Editing a minibinder against the putative HNH nuclease YajD

The surface that the binder covered on YajD, a putative HNH nuclease from Eubacteriales, ran along a helix bearing both nonpolar and charged side chains and extended onto nearby loops and a short strand. The binder was a three-helix miniprotein of 64 residues.

Target sequence, possibly one domain of the protein: MALKKLCAKCGRIIDYGNRYCDRCQVIADKMKKDRSKNYNRNNRDKETQSFYNSSEWKAIVSVVKLRDQGLCLHCLSKNKLSYYNAIHHIEELKENKDKALDIDNLICLCRSCHAKIHSEYKTKNKSELQNKLRELVGGYNKVL

Starting binder: QKTEAQKFLEVILATEKFMTKEEIREQLENFEDFLDFFEKHGLSEEDFKKFLEARKRFEEKARQ

The two are predicted to dock like this:
């Protein structure tokens, strides 16, 4: 007996190992967007560049932007509306790779808040600031 | 307790009601990346059905 799963589009039962049933595969192939990324010409570390170009990271970015409504949560906590500029790892990528894709470890920040927080991360206040950022993410999730 | 895939799905479901039509279309373009994520990180059959139902709703709303 072959293992079975659900077609990712219509929910029809199909053989394991395929994402779509035959009909939905034809539709998906027709609607397929070019998913290759523009090659980043920056001379950044290849490991870091590979991470930020990964499909996993792109999926995470989309979801974090949805969660935070494209707004800086730090500004929002002060009753200010500011569009985000960057998604910040609360525990930095080099600090904890196991949380690199954990959306509870990610927060949308505007340019000025991101710069301020990056500067404060160089001080003994880093751990306290990380806790505050976690609370902002956790508190906002409760509203959703 | 909650997996990354479960957290991921919950955000999609919770934010659907606030999405503009343009945001829905943007998310539809990302659905292959979402499927890649779920395949690597796992999702129960029950939760995967919820995702498929959401995809169906997104496709319908994008056509309106």
């Amino acid at each position: 007996m072959a293992l079975k799963k659900l077609c990712a589009k219509c929910g029809r039962i199909i053989d394991y190992g395929n994402r779509y049933c035959d009909r939905c595969q034809v539709i998906a192939d027709k609607m397929k967007k070019d998913r290759s990324k523009n090659y980043n010409r920056n001379n950044r570390d290849k490991e870091t560049q590979s991470f930020y170009n990964s499909s996993e990271w792109k999926a995470i970015v989309s979801v974090v932007k949805l969660r935070d409504q494209g707004l800086c949560l730090h500004c929002l906590s002060k009753n200010k509306l500011s569009y985000y500029n960057a998604i910040h790892h609360i525990e930095e990528l080099k600090e904890n790779k196991d949380k690199a894709l954990d959306i509870d470890n990610l927060i949308c920040l505007c340019r000025s808040c991101h710069a301020k927080i990056h500067s404060e991360y160089k001080t003994k206040n880093k751990s306290e600031l990380q806790n505050k950022l976690r609370e902002l993410v956790g508190g906002y999730n409760k509203v959703l | 307790q909650k997996t990354e895939a479960q957290k991921f799905l919950e955000v999609i479901l919770a934010t659907e009601k606030f999405m503009t039509k343009e945001e829905i279309r943007e998310q539809l373009e990302n659905f292959e990346d979402f499927l890649d994520f779920f395949e690597k990180h796992g999702l129960s059959e029950e939760d995967f059905k919820k995702f498929l139902e959401a995809r169906k709703r997104f496709e319908e709303k994008a056509r309106q």

Every structure and outcome here reflects a computer prediction, not a laboratory measurement. Each variant was built on and compared with the best design so far, called the reference, which at first was the starting binder. Edits always name binder residues.

1. F34->L changed a residue of the binder's second helix that lay against the target's A59, S62 and V63. Relative to the reference, the edit was predicted to be highly detrimental to binding. The variant could not be placed reliably on the target. Leucine is also hydrophobic, but it may have been too small to replace the ring's broad face.

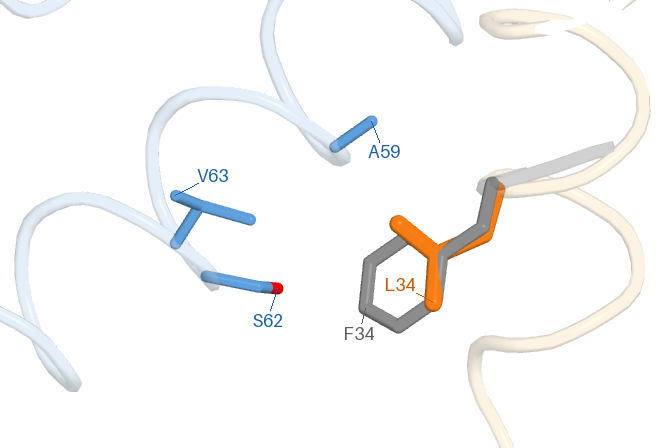
F34->L overlaid on the earlier pose near target A59, S62 and V63, with the old side chain gray, the new one orange and target residues blue. In every panel, a dashed line is a polar contact in that particular model; some don't hold up in repeat predictions, and the text doesn't count them.

2. I12->V/E59->L altered a first-helix isoleucine touching the target's V63 and a third-helix glutamate that formed a salt bridge with the target's K9. With both present, the binder's predicted hold loosened sharply, and no dependable pose emerged. Valine shortens a nonpolar side chain and leucine cannot pair with lysine, so either edit could have been responsible.

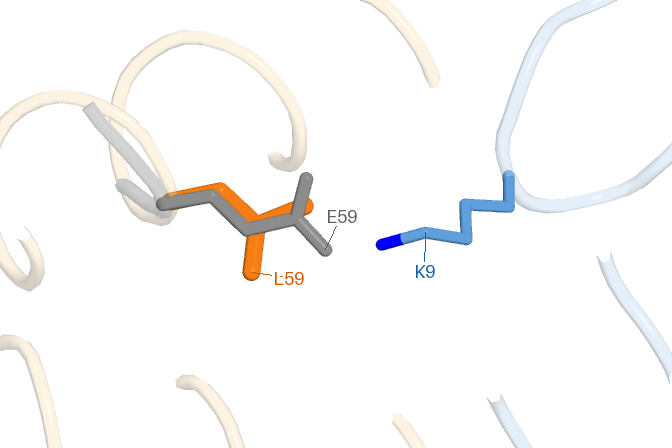
E59->L overlaid on the earlier pose, beside target K9.

3. E32->G removed a second-helix side chain that made a salt bridge with the target's R19, hydrogen-bonded to its Y20 and rested against its Y20 and R35. One would have expected this variant to bind more weakly than the reference. Its position on the target was uncertain. Glycine offers none of those side-chain interactions, and its flexibility may also have unsettled the helix.

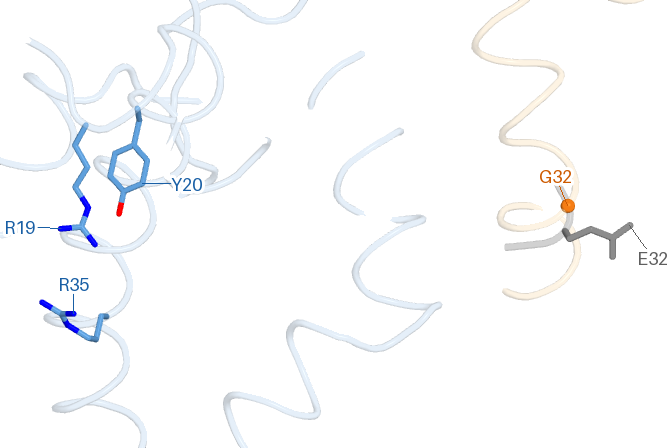
E32->G with target R19, Y20 and R35.

4. E45->R reversed the charge of a third-helix residue that only grazed the target's L6. The edit was predicted to be very harmful to binding, and the complex had no trustworthy arrangement. So slight a contact did not explain this, although added positive charge may have been unwelcome near a target rich in lysine and arginine.

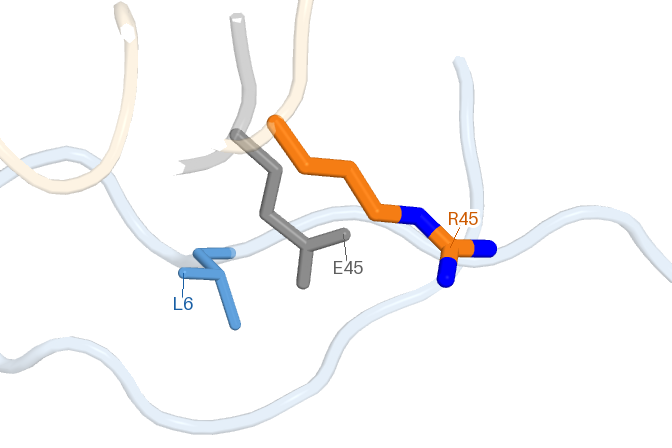
E45->R overlaid on the earlier pose, beside target L6.

5. E4->I replaced a first-helix glutamate that sat against the target's D102, bringing like charges together. With isoleucine there, the modelled hold tightened greatly. I4 packed against the target's L101 and D102, and the binder's F37 also reached L101. The gain probably came from exchanging repulsion for nonpolar contact. This variant became the reference.

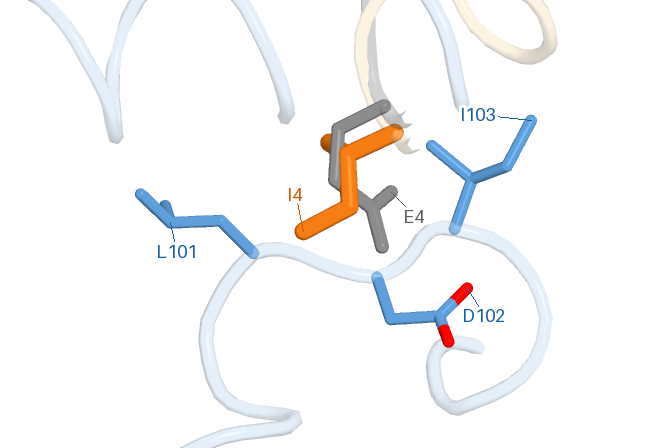
E4->I with target L101, D102 and I103.

6. F8->H/E39->N changed a first-helix ring lying over the target's A59, I60 and V63, along with a second-helix glutamate paired with the target's R19. The variant was expected to bind far more weakly than the reference, and it found no convincing pose. Histidine brought polarity to a nonpolar patch while asparagine gave up a salt bridge, and their effects could not be separated.

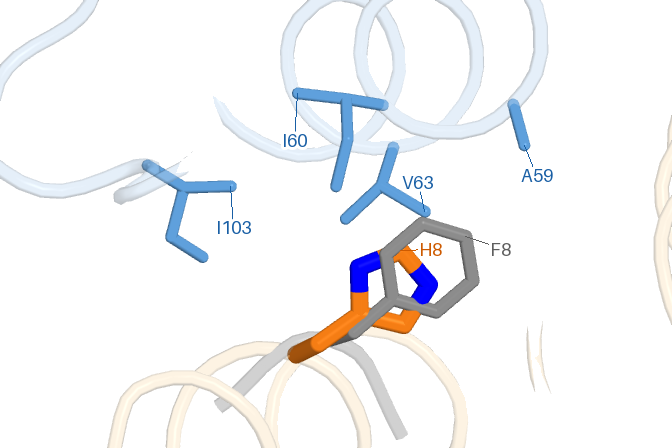
F8->H with target A59, I60, V63 and I103.

7. F8->R changed the same phenylalanine alone, again over the target's A59, I60 and V63. The prediction marked it as severely detrimental to binding, with no reliable placement of the binder. Burying a charge among hydrophobic side chains is costly, which probably made arginine a poor fit.

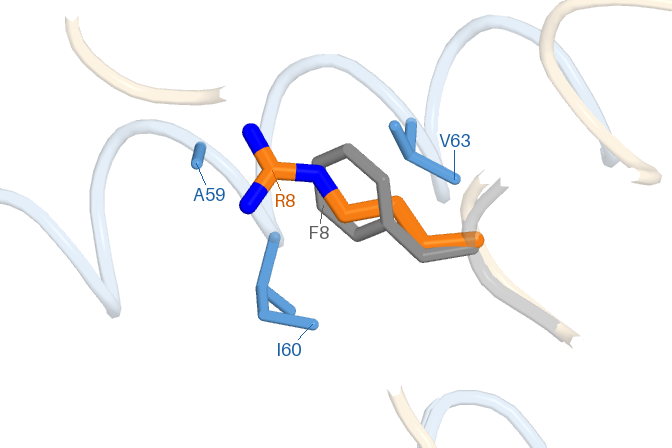
F8->R overlaid on the earlier pose near target A59, I60 and V63.

8. I12->T/K56->V altered the isoleucine on the target's V63 and a third-helix lysine that brushed the target's K9 and C10. With these edits, the computed hold slackened greatly and the pose was unresolved. A smaller, more polar neighbor for V63 was a plausible cause, but valine, which favors helices less than lysine does, could also have contributed.

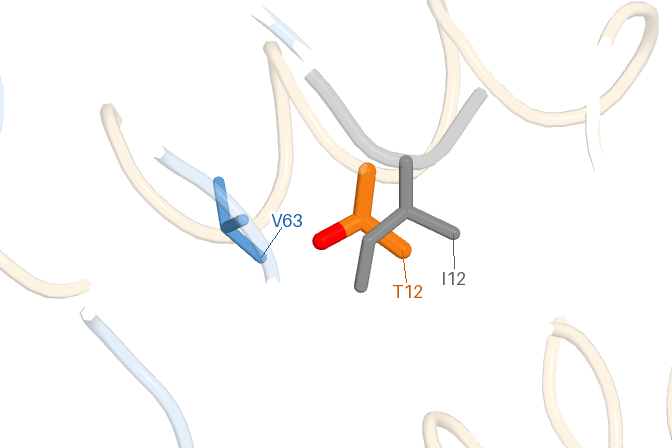
I12->T beside target V63.

9. N30->Y replaced a second-helix asparagine that hydrogen-bonded to the target's S62. One would have expected weaker binding than with the reference. Y30 lay against the target's K58 and S62, while the binder's F34 lost touch with S62 and its F48 with the target's A8. The bulky ring may have disturbed more packing than it supplied.

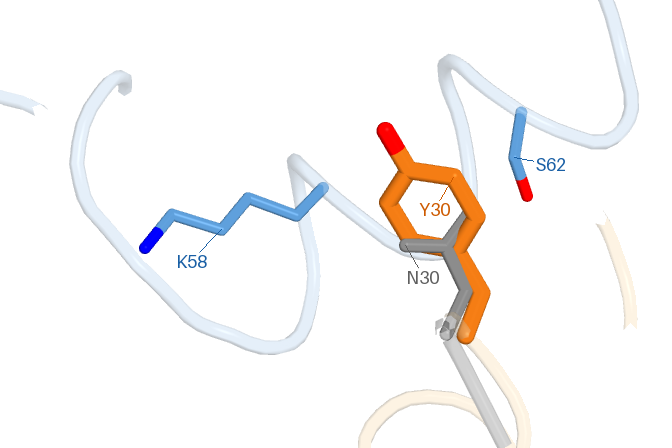
N30->Y with target K58 and S62.

10. I12->K changed only the isoleucine that touched the target's V63. Relative to the reference, it was predicted to damage binding badly, and no credible pose was found. Together with the earlier valine and threonine variants, this suggested a need for a sizeable nonpolar side chain here, though only lysine was tested alone.

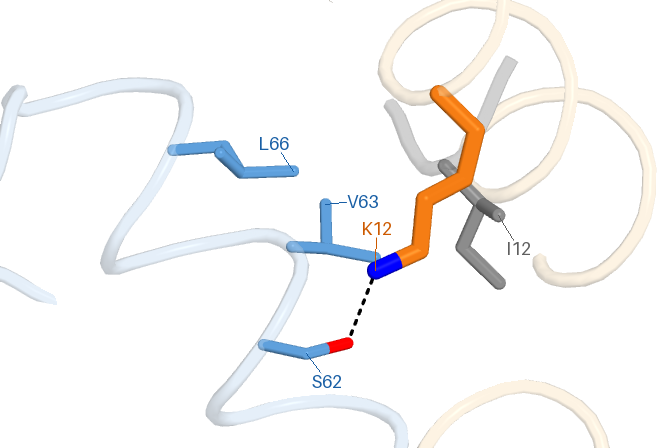
I12->K with target S62, V63 and L66.

11. R55->V removed a third-helix arginine that hydrogen-bonded to the target's Y20 and the backbone of its A8, while lying near the like charge of its K9. With valine in place, the predicted hold loosened. V55 made no lasting target contact, the binder shifted, and its E32 lost interactions with the target's R19 and Y20. The arginine's hydrogen bonds apparently outweighed any repulsion and helped keep this edge aligned.

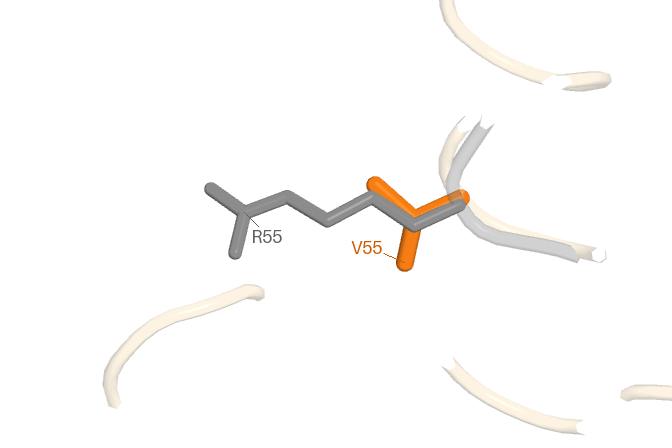
R55->V, with the old binder overlaid on the new pose and no target residue near enough to draw.

12. D33->S replaced a second-helix aspartate that formed a salt bridge with the target's R35. The variant was expected to bind less tightly than the reference. S33 touched the target's S55 and the pose moved: the binder's E23 reached the target's L66 and Q27 hydrogen-bonded to its S62, but E32 lost its interactions with the target's R19 and Y20. Serine may have provided too little packing to offset the missing bridge.

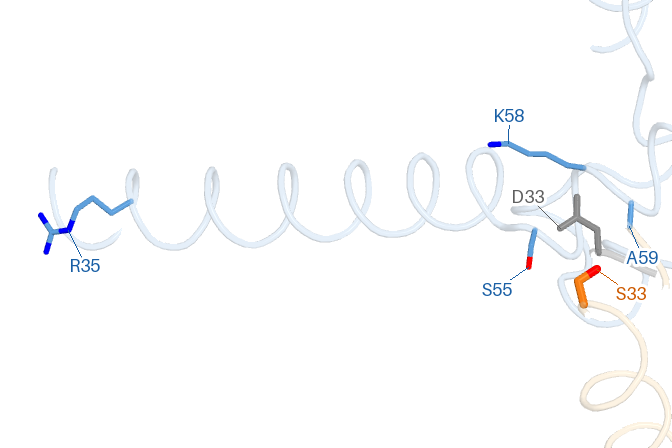
D33->S with target R35, S55, K58 and A59.

13. N30->H/D33->T changed both the hydrogen-bond partner of the target's S62 and the salt-bridge partner of its R35. The pair was predicted to be beneficial for binding. H30 packed against the target's K58 and A59, and T33 against its S55, E56 and A59. The binder's E23 and Q27 gained the same contacts as in the serine variant, while I4, K7 and F8 lost touch with the target's L101, I103 and A59, respectively. Broader packing along the target helix may have repaid the losses, but neither edit could be credited alone. Both entered the reference.

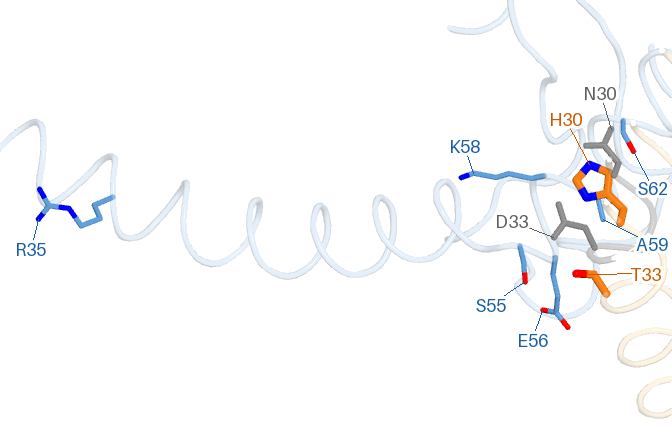
N30->H/D33->T with target R35, S55, E56, K58, A59 and S62.

14. Q27->N shortened a second-helix glutamine that now hydrogen-bonded to the target's S62 and lay against its L66. With this edit, the modelled hold became much looser. N27 only skimmed the target's S62, V63 and L66. The amide group was retained, so the likely problem was reach: asparagine is one methylene shorter.

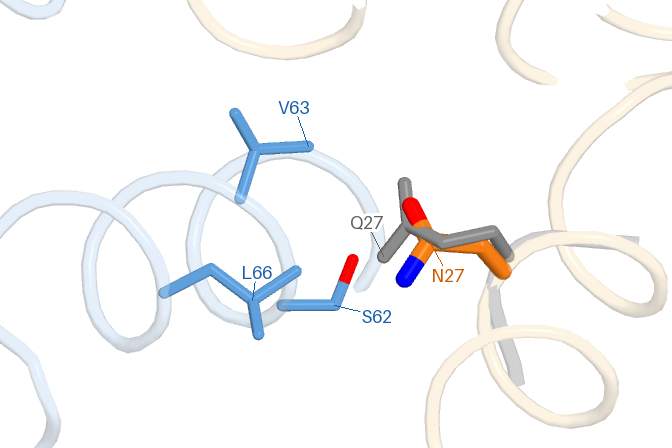
Q27->N with target S62, V63 and L66.

15. F38->A trimmed a second-helix phenylalanine that had no persistent contact with the target. One would have expected this variant to bind more tightly than the reference. A38 also stayed clear of the target, but the first helix's contacts changed. The binder's K7, F8 and T15 gained the target's I103, A59 and L144, respectively, while I4, F8 and V11 lost its D102, I60 and I103. These exchanges did not clearly explain the gain, though removing bulk may have let the helices settle differently. The edit was carried forward.

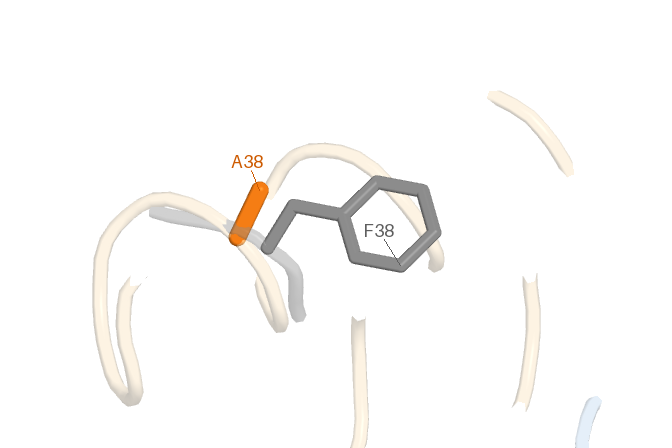
F38->A, with the old binder overlaid on the new pose and no target residue within drawing range.

16. F8->I replaced the ring that now rested on the target's A59 and V63. The edit was predicted to be roughly neutral for binding. I8 touched the target's I60 and V63, the binder's F34 gained the target's A59 and V63, and E26 paired with the target's K65. Meanwhile the binder's I12, T15 and L35 lost the target's V63, L144 and A8, respectively. Position 8 seemed to need hydrophobicity more than an aromatic ring. The reference kept its phenylalanine.

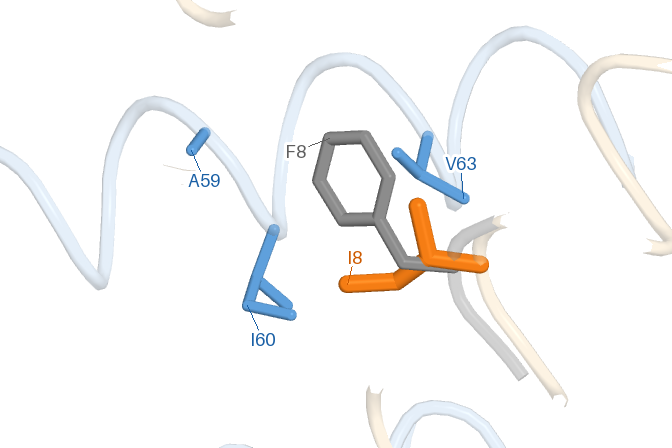
F8->I with target A59, I60 and V63.

17. F37->R changed a second-helix ring packed against the target's E56, I60 and L101. With arginine present, the predicted hold weakened drastically. R37 formed a salt bridge with the target's E56 and a hydrogen bond to its S55, but the binder shifted. Despite some new packing elsewhere, its E32 lost the target's R19 and its T15 lost the target's L144. The polar bonds apparently could not replace nonpolar cover over I60 and L101, and the edit was dropped.

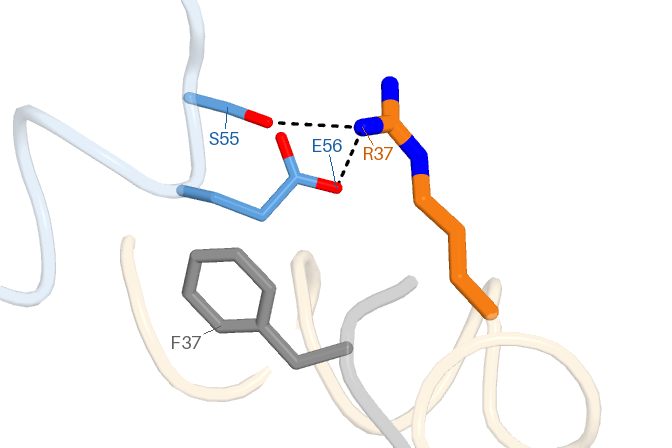
F37->R with target S55 and E56, the old binder overlaid on the new pose.

The best design was variant 15, carrying E4->I/N30->H/D33->T/F38->A. It had a confidently modelled interface and was predicted to bind far better than the starting binder.

Final binder: QKTIAQKFLEVILATEKFMTKEEIREQLEHFETFLDFAEKHGLSEEDFKKFLEARKRFEEKARQ

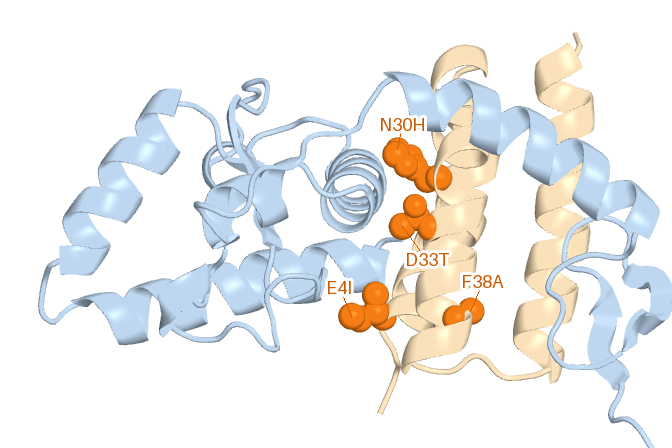
The final complex, with the target pale blue, the binder pale orange and the side chains that differ from the start shown as orange spheres.

For this target, the predictions favored hydrophobic cover over its A59, I60, V63 and L101. On the binder, that meant phenylalanine or isoleucine at position 8, isoleucine at 12 and phenylalanine at 37. Phenylalanine was also preferred to leucine at 34, although it made no steady target contact in the final model. Along the same target helix, the predictions favored glutamine's reach at binder position 27 and the combination of H30 and T33.

At the polar edge, they favored keeping the binder's E32 and R55, which engaged the target's R19, Y20 and A8 backbone. The binder's K7, D36, E39 and E59 also formed salt bridges in the final model, but none was tested alone. Isoleucine was favored over glutamate at position 4, even though its direct contacts faded in later designs, and alanine over phenylalanine at 38.

The changes to avoid, according to the predictions, were positive charges at binder positions 8, 12, 37 and 45, an acid beside the target's D102, tyrosine at 30, serine alone at 33, and shorter side chains at 27, 32, 34 or 55.